The target is a methyltransferase type 12 domain-containing protein from Bacteroidota.

Target sequence: METIDTIKLLGQVPNQAPQVWADIGAGTGVFTVALQMLLAPQSTVWAVDKNPHVLWSLPKQNEVNISVEEGNFERAMDLPLFDGIVMANALHYATDPAVVLQNVLQHLKPSGTFILIEYDTSIPNPPWVPYPVSLAHFQKLASQLGLNSPKELHRVSSQYGQNSIYSVSCQSLQKS

Starting minibinder sequence: MNYDPENEEQAVAVILRLYRAYVALLKGEEPPYSKEEIEEMKKGLRKFLEKEGIDPENFPQMR

Structure prediction before any mutation:
Amino acid sequence: METIDTIKLLGQVPNQAPQVWADIGAGTGVFTVALQMLLAPQSTVWAVDKNPHVLWSLPKQNEVNISVEEGNFERAMDLPLFDGIVMANALHYATDPAVVLQNVLQHLKPSGTFILIEYDTSIPNPPWVPYPVSLAHFQKLASQLGLNSPKELHRVSSQYGQNSIYSVSCQSLQKS
Amino acid sequence: MNYDPENEEQAVAVILRLYRAYVALLKGEEPPYSKEEIEEMKKGLRKFLEKEGIDPENFPQMR
């Protein structure tokens, strides 16, 4: 995935004041780095992954701090509350995405932003995408989990009929 | 120095240069580029971002 595609998938994030965001299931940190380009200086991105060792080598740049944490989003995580959370290409490893989302969203501030980035398919492709979360599936999950109606931000398509990657933004309906 | 990015690699380089200049100005330091170079980089990047359908205001350094 190209850097411009990651920027398009994140869309507009708050950039007028420092923010604290999480990249849950950060992997190699592609979206962590993209958030550094979009967030205001003095913001922090928590890059959380089950295997975080490549994340420790990410450069700290743009006065946007990175806090690297080992975490398994299928279990309780020792994390603060965030202004925003991104889950990119991570939720599809969960056999029960509702349980994982409930666990993750407890770390989202009232009126905080949740961004999901996933393949828009219901067809498993193990071991890479074993439990896909289509846009339609996530729309049902969002209504069950106290999120507003997801707004599609962007979609990255293949010329040859590969499944598209979508991004959606929604906010916690919990009042501050 | 390329002020008119034509591809992603060039555009990302300009994004990072402008962010560095923006941060220097917030700290009250001399940026590593002249005022004229910064304006030309902003002009070129704006053209690229609009072509890609990206709102330039999504970047704090473009304000």

All structures and outcomes described here are computed predictions, plausible but not confirmed by measurement.

What is the predicted binding outcome of the binder substitution F59R? A reduction. In the starting design, F59 sits in a loop and rests against the target's I7 and L38. With arginine there, the binder no longer has a reliable placement on the target. A charged group is probably a poor partner for these greasy side chains, so the starting design remains the parent sequence, the one on which the next step builds.

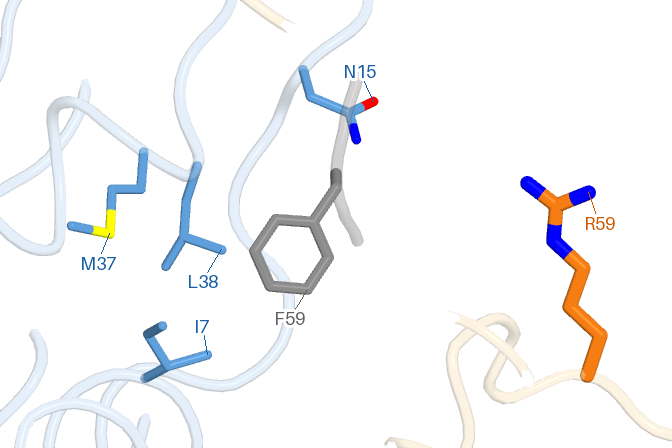
F59R overlaid on the parent's pose near target I7, N15, M37 and L38, with the old side chain gray, the new one orange and target residues blue. The close-ups each come from a single predicted structure, whose polar contacts are dashed; the text counts only contacts that most of the models share.

Is the modelled effect of E52W on affinity positive, negative, or null? Negative. E52, in the binder's second helix, holds the target's K8 through a salt bridge and a backbone hydrogen bond. Tryptophan is much bulkier and has no negative charge to offer the lysine. Either difference could explain the decline, though the variant's position is too uncertain to tell which.

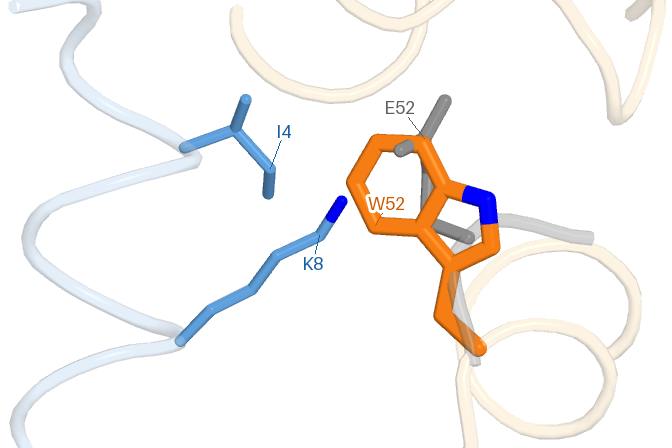
The binder's E52W beside target I4 and K8.

Is binding expected to be lower or higher after Y22D? Lower. Y22, on the binder's first helix, lies against the target's P41, and aromatic rings generally pair well with proline. Aspartate is short, charged and costly to shield from water, so it probably cannot cover that surface. No convincing complex emerges, and the tyrosine stays.

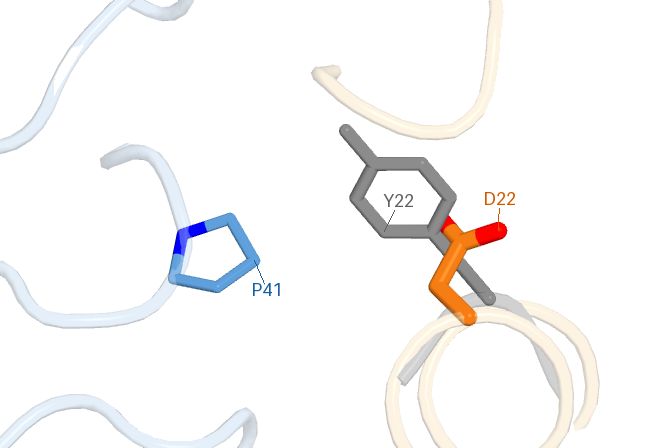
The binder's Y22D next to target P41.

Compare the E8D/Y19H variant with the parent sequence: which is predicted to bind more tightly? The variant, by a wide margin. Both positions lie on the first helix. The binder's E8 touches target E2, T3 and I4 and hydrogen bonds to the backbone of T3 and I4. The shorter D8 keeps only the packing against I4, and still sits near the like charge of E2. H19 retains the tyrosine's contacts with target P41 and N62, including the hydrogen bond to the N62 backbone, but gives up the one to L39.

Meanwhile, the binder's V12 reaches target M37, and its L16 reaches target Q61. Smaller side chains may let the helix settle more comfortably, although neither substitution can be credited alone. Both pass into the new parent sequence.

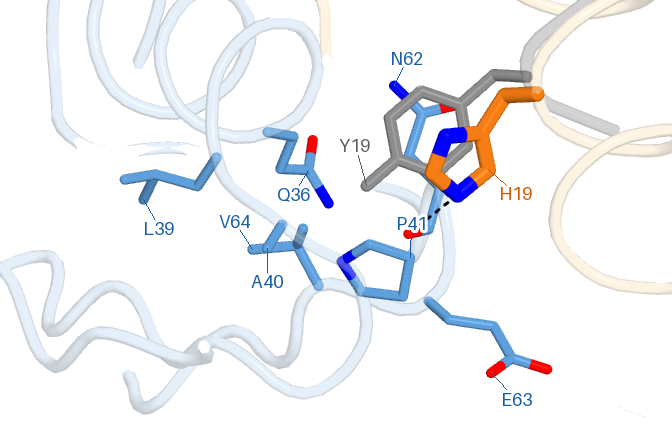
The binder's Y19H among target residues including L39, P41 and N62.

Is the N58L variant predicted to be a stronger or weaker binder than the parent sequence? Much weaker. The binder's loop residue N58 leans on target Q12 while its backbone hydrogen bonds to target N15. Leucine leaves the docking unresolved and is dropped. It may suit these polar neighbors poorly, or it may disfavor a loop shape that asparagine adopts easily.

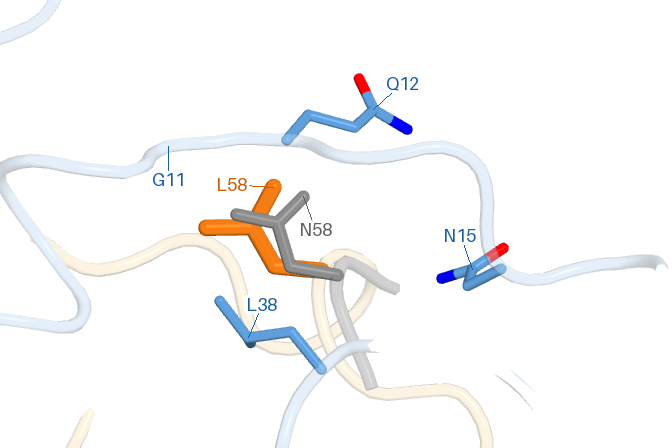
The binder's N58L with target G11, Q12, N15 and L38.

What does D4N/N58L do to computed binding? It brings a large reduction. The binder's D4, in a loop near the start of the chain, has no lasting contact with the target, whereas N58 meets target Q12 and N15. The variant cannot be placed with confidence. Since N58L alone is already very damaging, the simplest reading is that removing the charge at position 4 fails to rescue it.

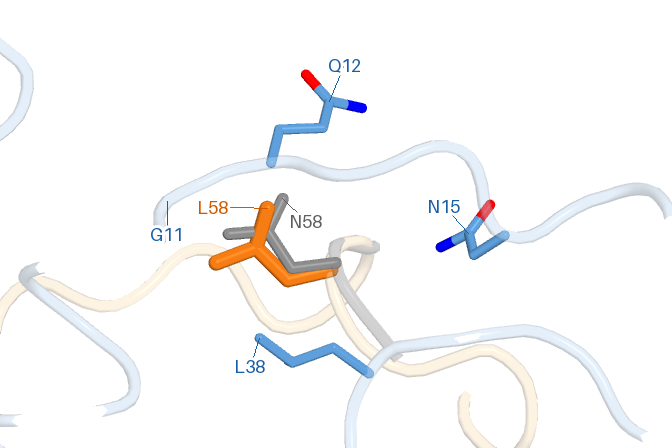
N58L in the D4N/N58L binder, near target G11, Q12, N15 and L38.

Does D8E/H19R have a positive, negative, or null effect on predicted affinity? Strongly negative. Glutamate at position 8 recovers its hydrogen bonds to the backbone of target T3 and I4. R19 keeps histidine's contacts and adds hydrogen bonds to the backbone of target M37 and L39. However, the binder's V12 and L16 lose touch with target M37 and Q61, respectively. The longer side chains may gain polar contacts at the expense of the helix's overall fit, and the parent sequence keeps D8 and H19.

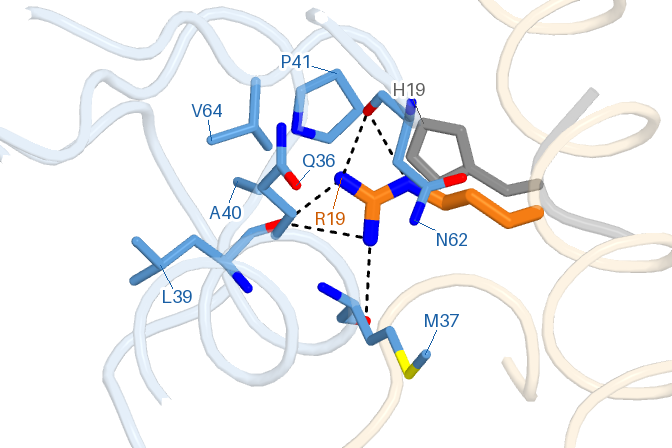
The binder's H19R among target residues including M37, L39, P41 and N62.

Is modelled binding lower or higher after E57V/F59Y? Far lower. In the parent's loop, E57 hydrogen bonds to target N15 through its backbone, and F59 nestles against target I7 and L38. The variant has no dependable binding mode. Tyrosine's hydroxyl may be unwelcome in that nonpolar patch, or the branched valine may distort the loop, but this step cannot separate the two.

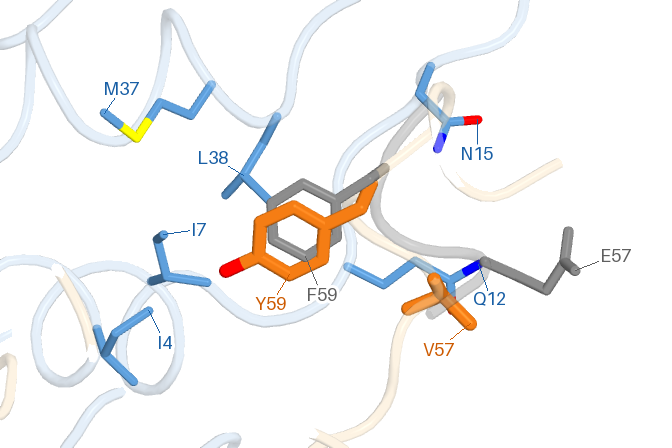
E57V/F59Y overlaid on the parent's pose, with target residues including I7, N15 and L38.

Between the D8I variant and the parent sequence, which is expected to hold the target more tightly? The parent, by far. Isoleucine removes the like-charge pairing with target E2 and touches T3 as well as I4. Elsewhere, though, packing is lost between binder V12 and target T3, binder F48 and target I4, and binder E52 and target K8. A branched, nonpolar side chain here seems to unsettle its neighbors, outweighing any relief from repulsion.

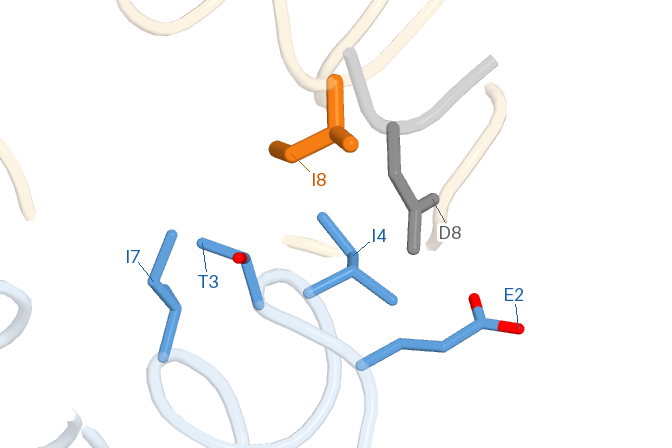
The binder's D8I beside target E2, T3, I4 and I7.

Does Q61F make a stronger or weaker binder in the predictions? Much stronger. The binder's Q61, in the loop near the end of the chain, only grazes target M37, and phenylalanine makes no persistent target contact at all. The changes appear on the first helix: D8 gains packing against target E2 and a hydrogen bond to the backbone of target I4, while H19 shifts its hydrogen bond from the backbone of target N62 to that of M37. H19 also leaves target P41, and the binder's L16 leaves the target's Q61.

These contacts do not readily explain so large a gain, which may come indirectly from the loop's shape. Q61F joins the parent sequence.

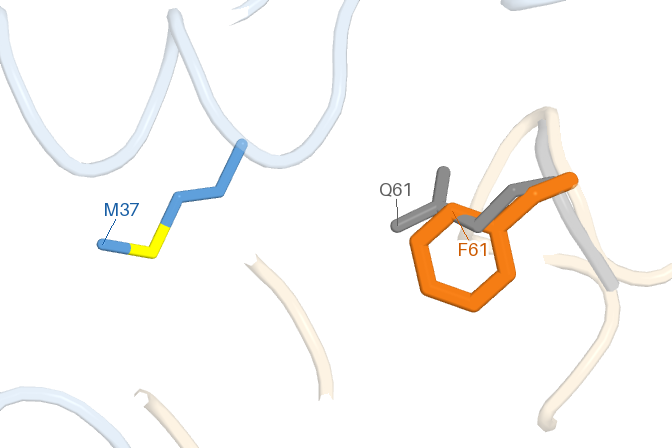
The binder's Q61F with target M37.

What binding outcome is predicted for E52W/R63V? A large reduction. In the parent sequence, E52 packs against target I4 and K8 and forms its salt bridge with the lysine. R63, the binder's last residue, hydrogen bonds to the backbone of target N15 and lies along Q16. With both replaced, no clear docking emerges. E52W was harmful alone in the starting design, so valine's share of the damage is unknown.

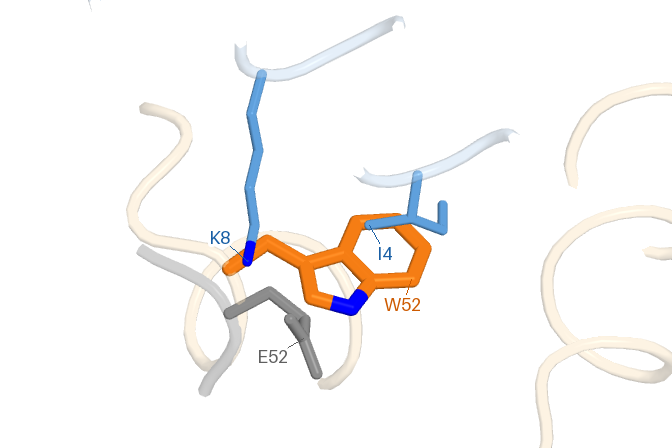
E52W from the double variant, overlaid on the parent's pose by target I4 and K8.

Is the computed effect of V23I on affinity positive, negative, or null? Essentially null. On the first helix, isoleucine meets the same target residues as valine: P41, N62 and E63. The binder's nearby L26 loses its contact with P41, so the extra bulk may simply redistribute the packing. With no clear gain, the parent sequence keeps valine.

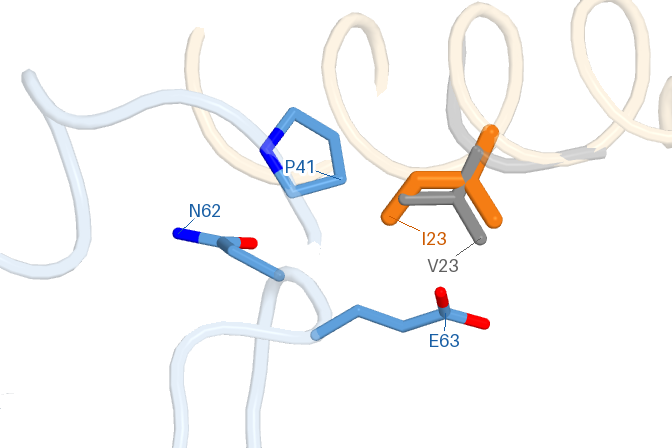
The binder's V23I against target P41, N62 and E63.

After R63N, is predicted binding lower or higher? Much lower. This step changes the terminal arginine alone, and that is enough to make the binder's placement uncertain. Asparagine can form hydrogen bonds, but it is shorter and uncharged, and may be unable to reach the backbone of target N15 while also lying along Q16.

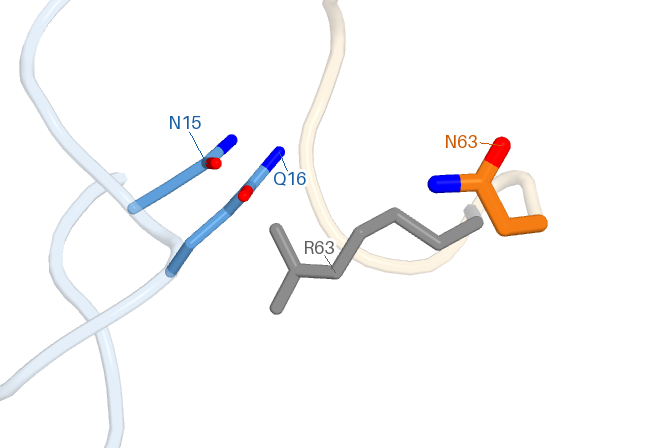
R63N overlaid on the parent's pose near target N15 and Q16.

Compare F59L with the parent sequence: which is modelled as the tighter binder? The parent, by a large margin. Its F59 is seated against target I7, M37 and L38, whereas leucine merely brushes N15, M37 and L38. The binder's E52 also slips off target I4, and its P60 off target A40. Being hydrophobic is apparently not enough here, and the patch seems to need the reach and flat face of phenylalanine.

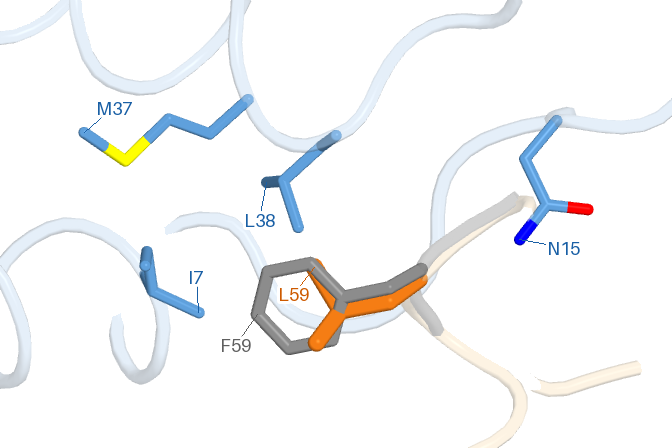
The binder's F59L among target I7, N15, M37 and L38.

Should we expect the E52L variant to bind more strongly or more weakly than the parent sequence? Far more weakly. Leucine keeps the backbone hydrogen bond to target K8 but loses the salt bridge and the packing against I4 and K8. The binder's F48 also loses target I4, and its D8 loses a hydrogen bond to the backbone of target T3. A new bond from binder N58 to the backbone of target G11 does not compensate. Together with E52W, this suggests that the charge pairing matters.

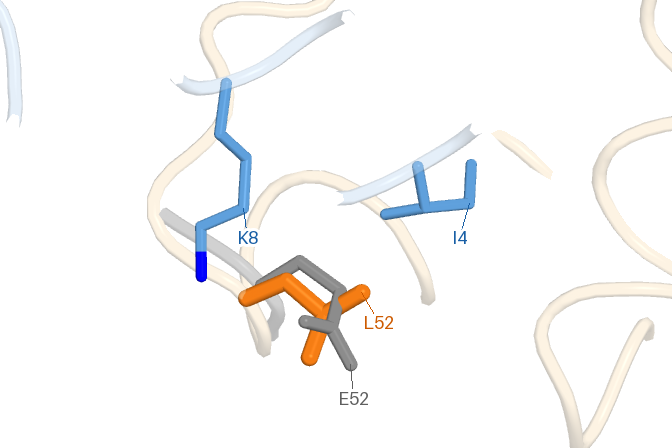
The binder's E52L beside target I4 and K8.

What happens to predicted binding with D8K/I15L? It falls sharply. The parent's D8 hydrogen bonds to the backbone of target T3 and I4, while I15, further along the first helix, rests on target M37. Lysine might attract target E2, but it cannot accept hydrogen bonds as aspartate does, and leucine presents a different shape to M37. The variant's docking is unclear, and either substitution could be responsible.

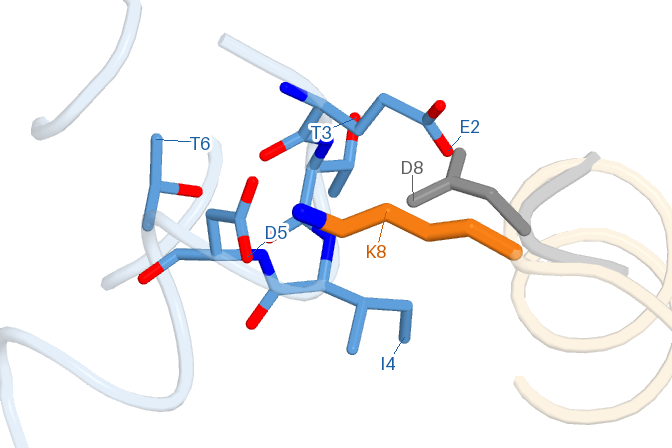
D8K overlaid on the parent's pose, with target residues including E2, T3 and I4.

Is the expected effect of R63Y on affinity positive, negative, or null? Strongly negative. Tyrosine is large and can donate a hydrogen bond, yet putting it in place of the arginine at target N15 and Q16 leaves no trustworthy complex. As with asparagine, the likely problem is the loss of a long, flexible, positively charged side chain. The parent sequence is unchanged.

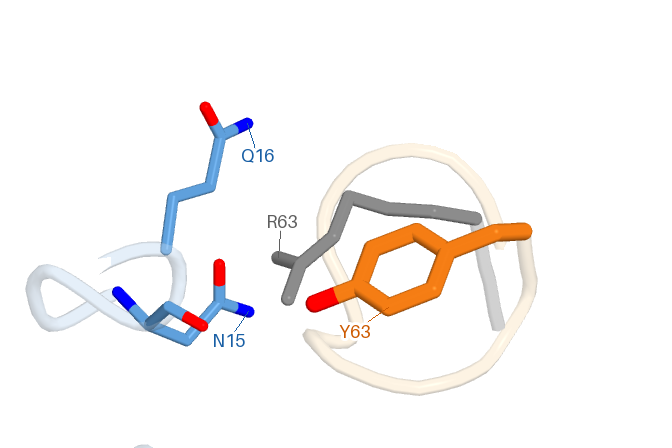
R63Y overlaid on the parent's pose near target N15 and Q16.

The best design overall carries E8D/Y19H/Q61F. It has a confidently modelled interface and is predicted to bind far better than the starting design.

Final sequence: MNYDPENDEQAVAVILRLHRAYVALLKGEEPPYSKEEIEEMKKGLRKFLEKEGIDPENFPFMR

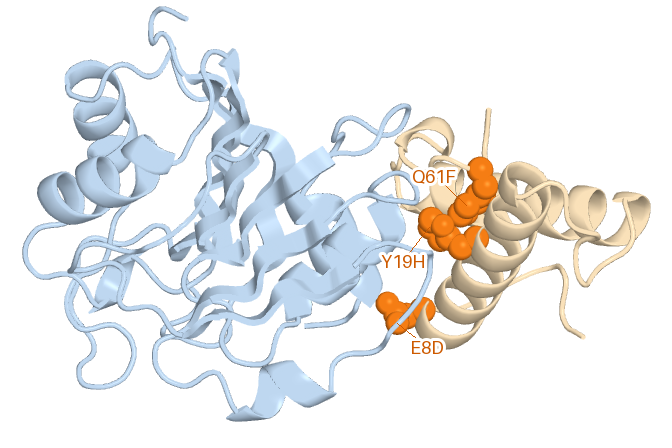
The whole final complex, with the target pale blue, the binder pale orange and the side chains that differ from the start as orange spheres.

So what does this target want from a binder? Along the first helix, the predictions favor the compact pair of D8 and H19, with aspartate at the backbone of target T3 and I4 and histidine by target M37 and N62. The longer pairs tried fare much worse despite their hydrogen bonds, and isoleucine is no replacement for D8. The binder's V12 and I15 cover target M37, and its K27 pairs with target E63. Around target P41, the binder does better with tyrosine than aspartate at position 22, while valine and isoleucine serve about equally at 23.

Further along the binder, the predictions favor an acidic E52 opposite target K8, a polar N58 by Q12 and N15, phenylalanine at 59 for the target's I7, M37 and L38, and arginine at 63 for N15 and Q16. Phenylalanine at binder position 61 also helps, apparently indirectly. The changes to avoid are nonpolar replacements for E52 or N58, a smaller or charged residue in place of F59, and the loss of the terminal arginine.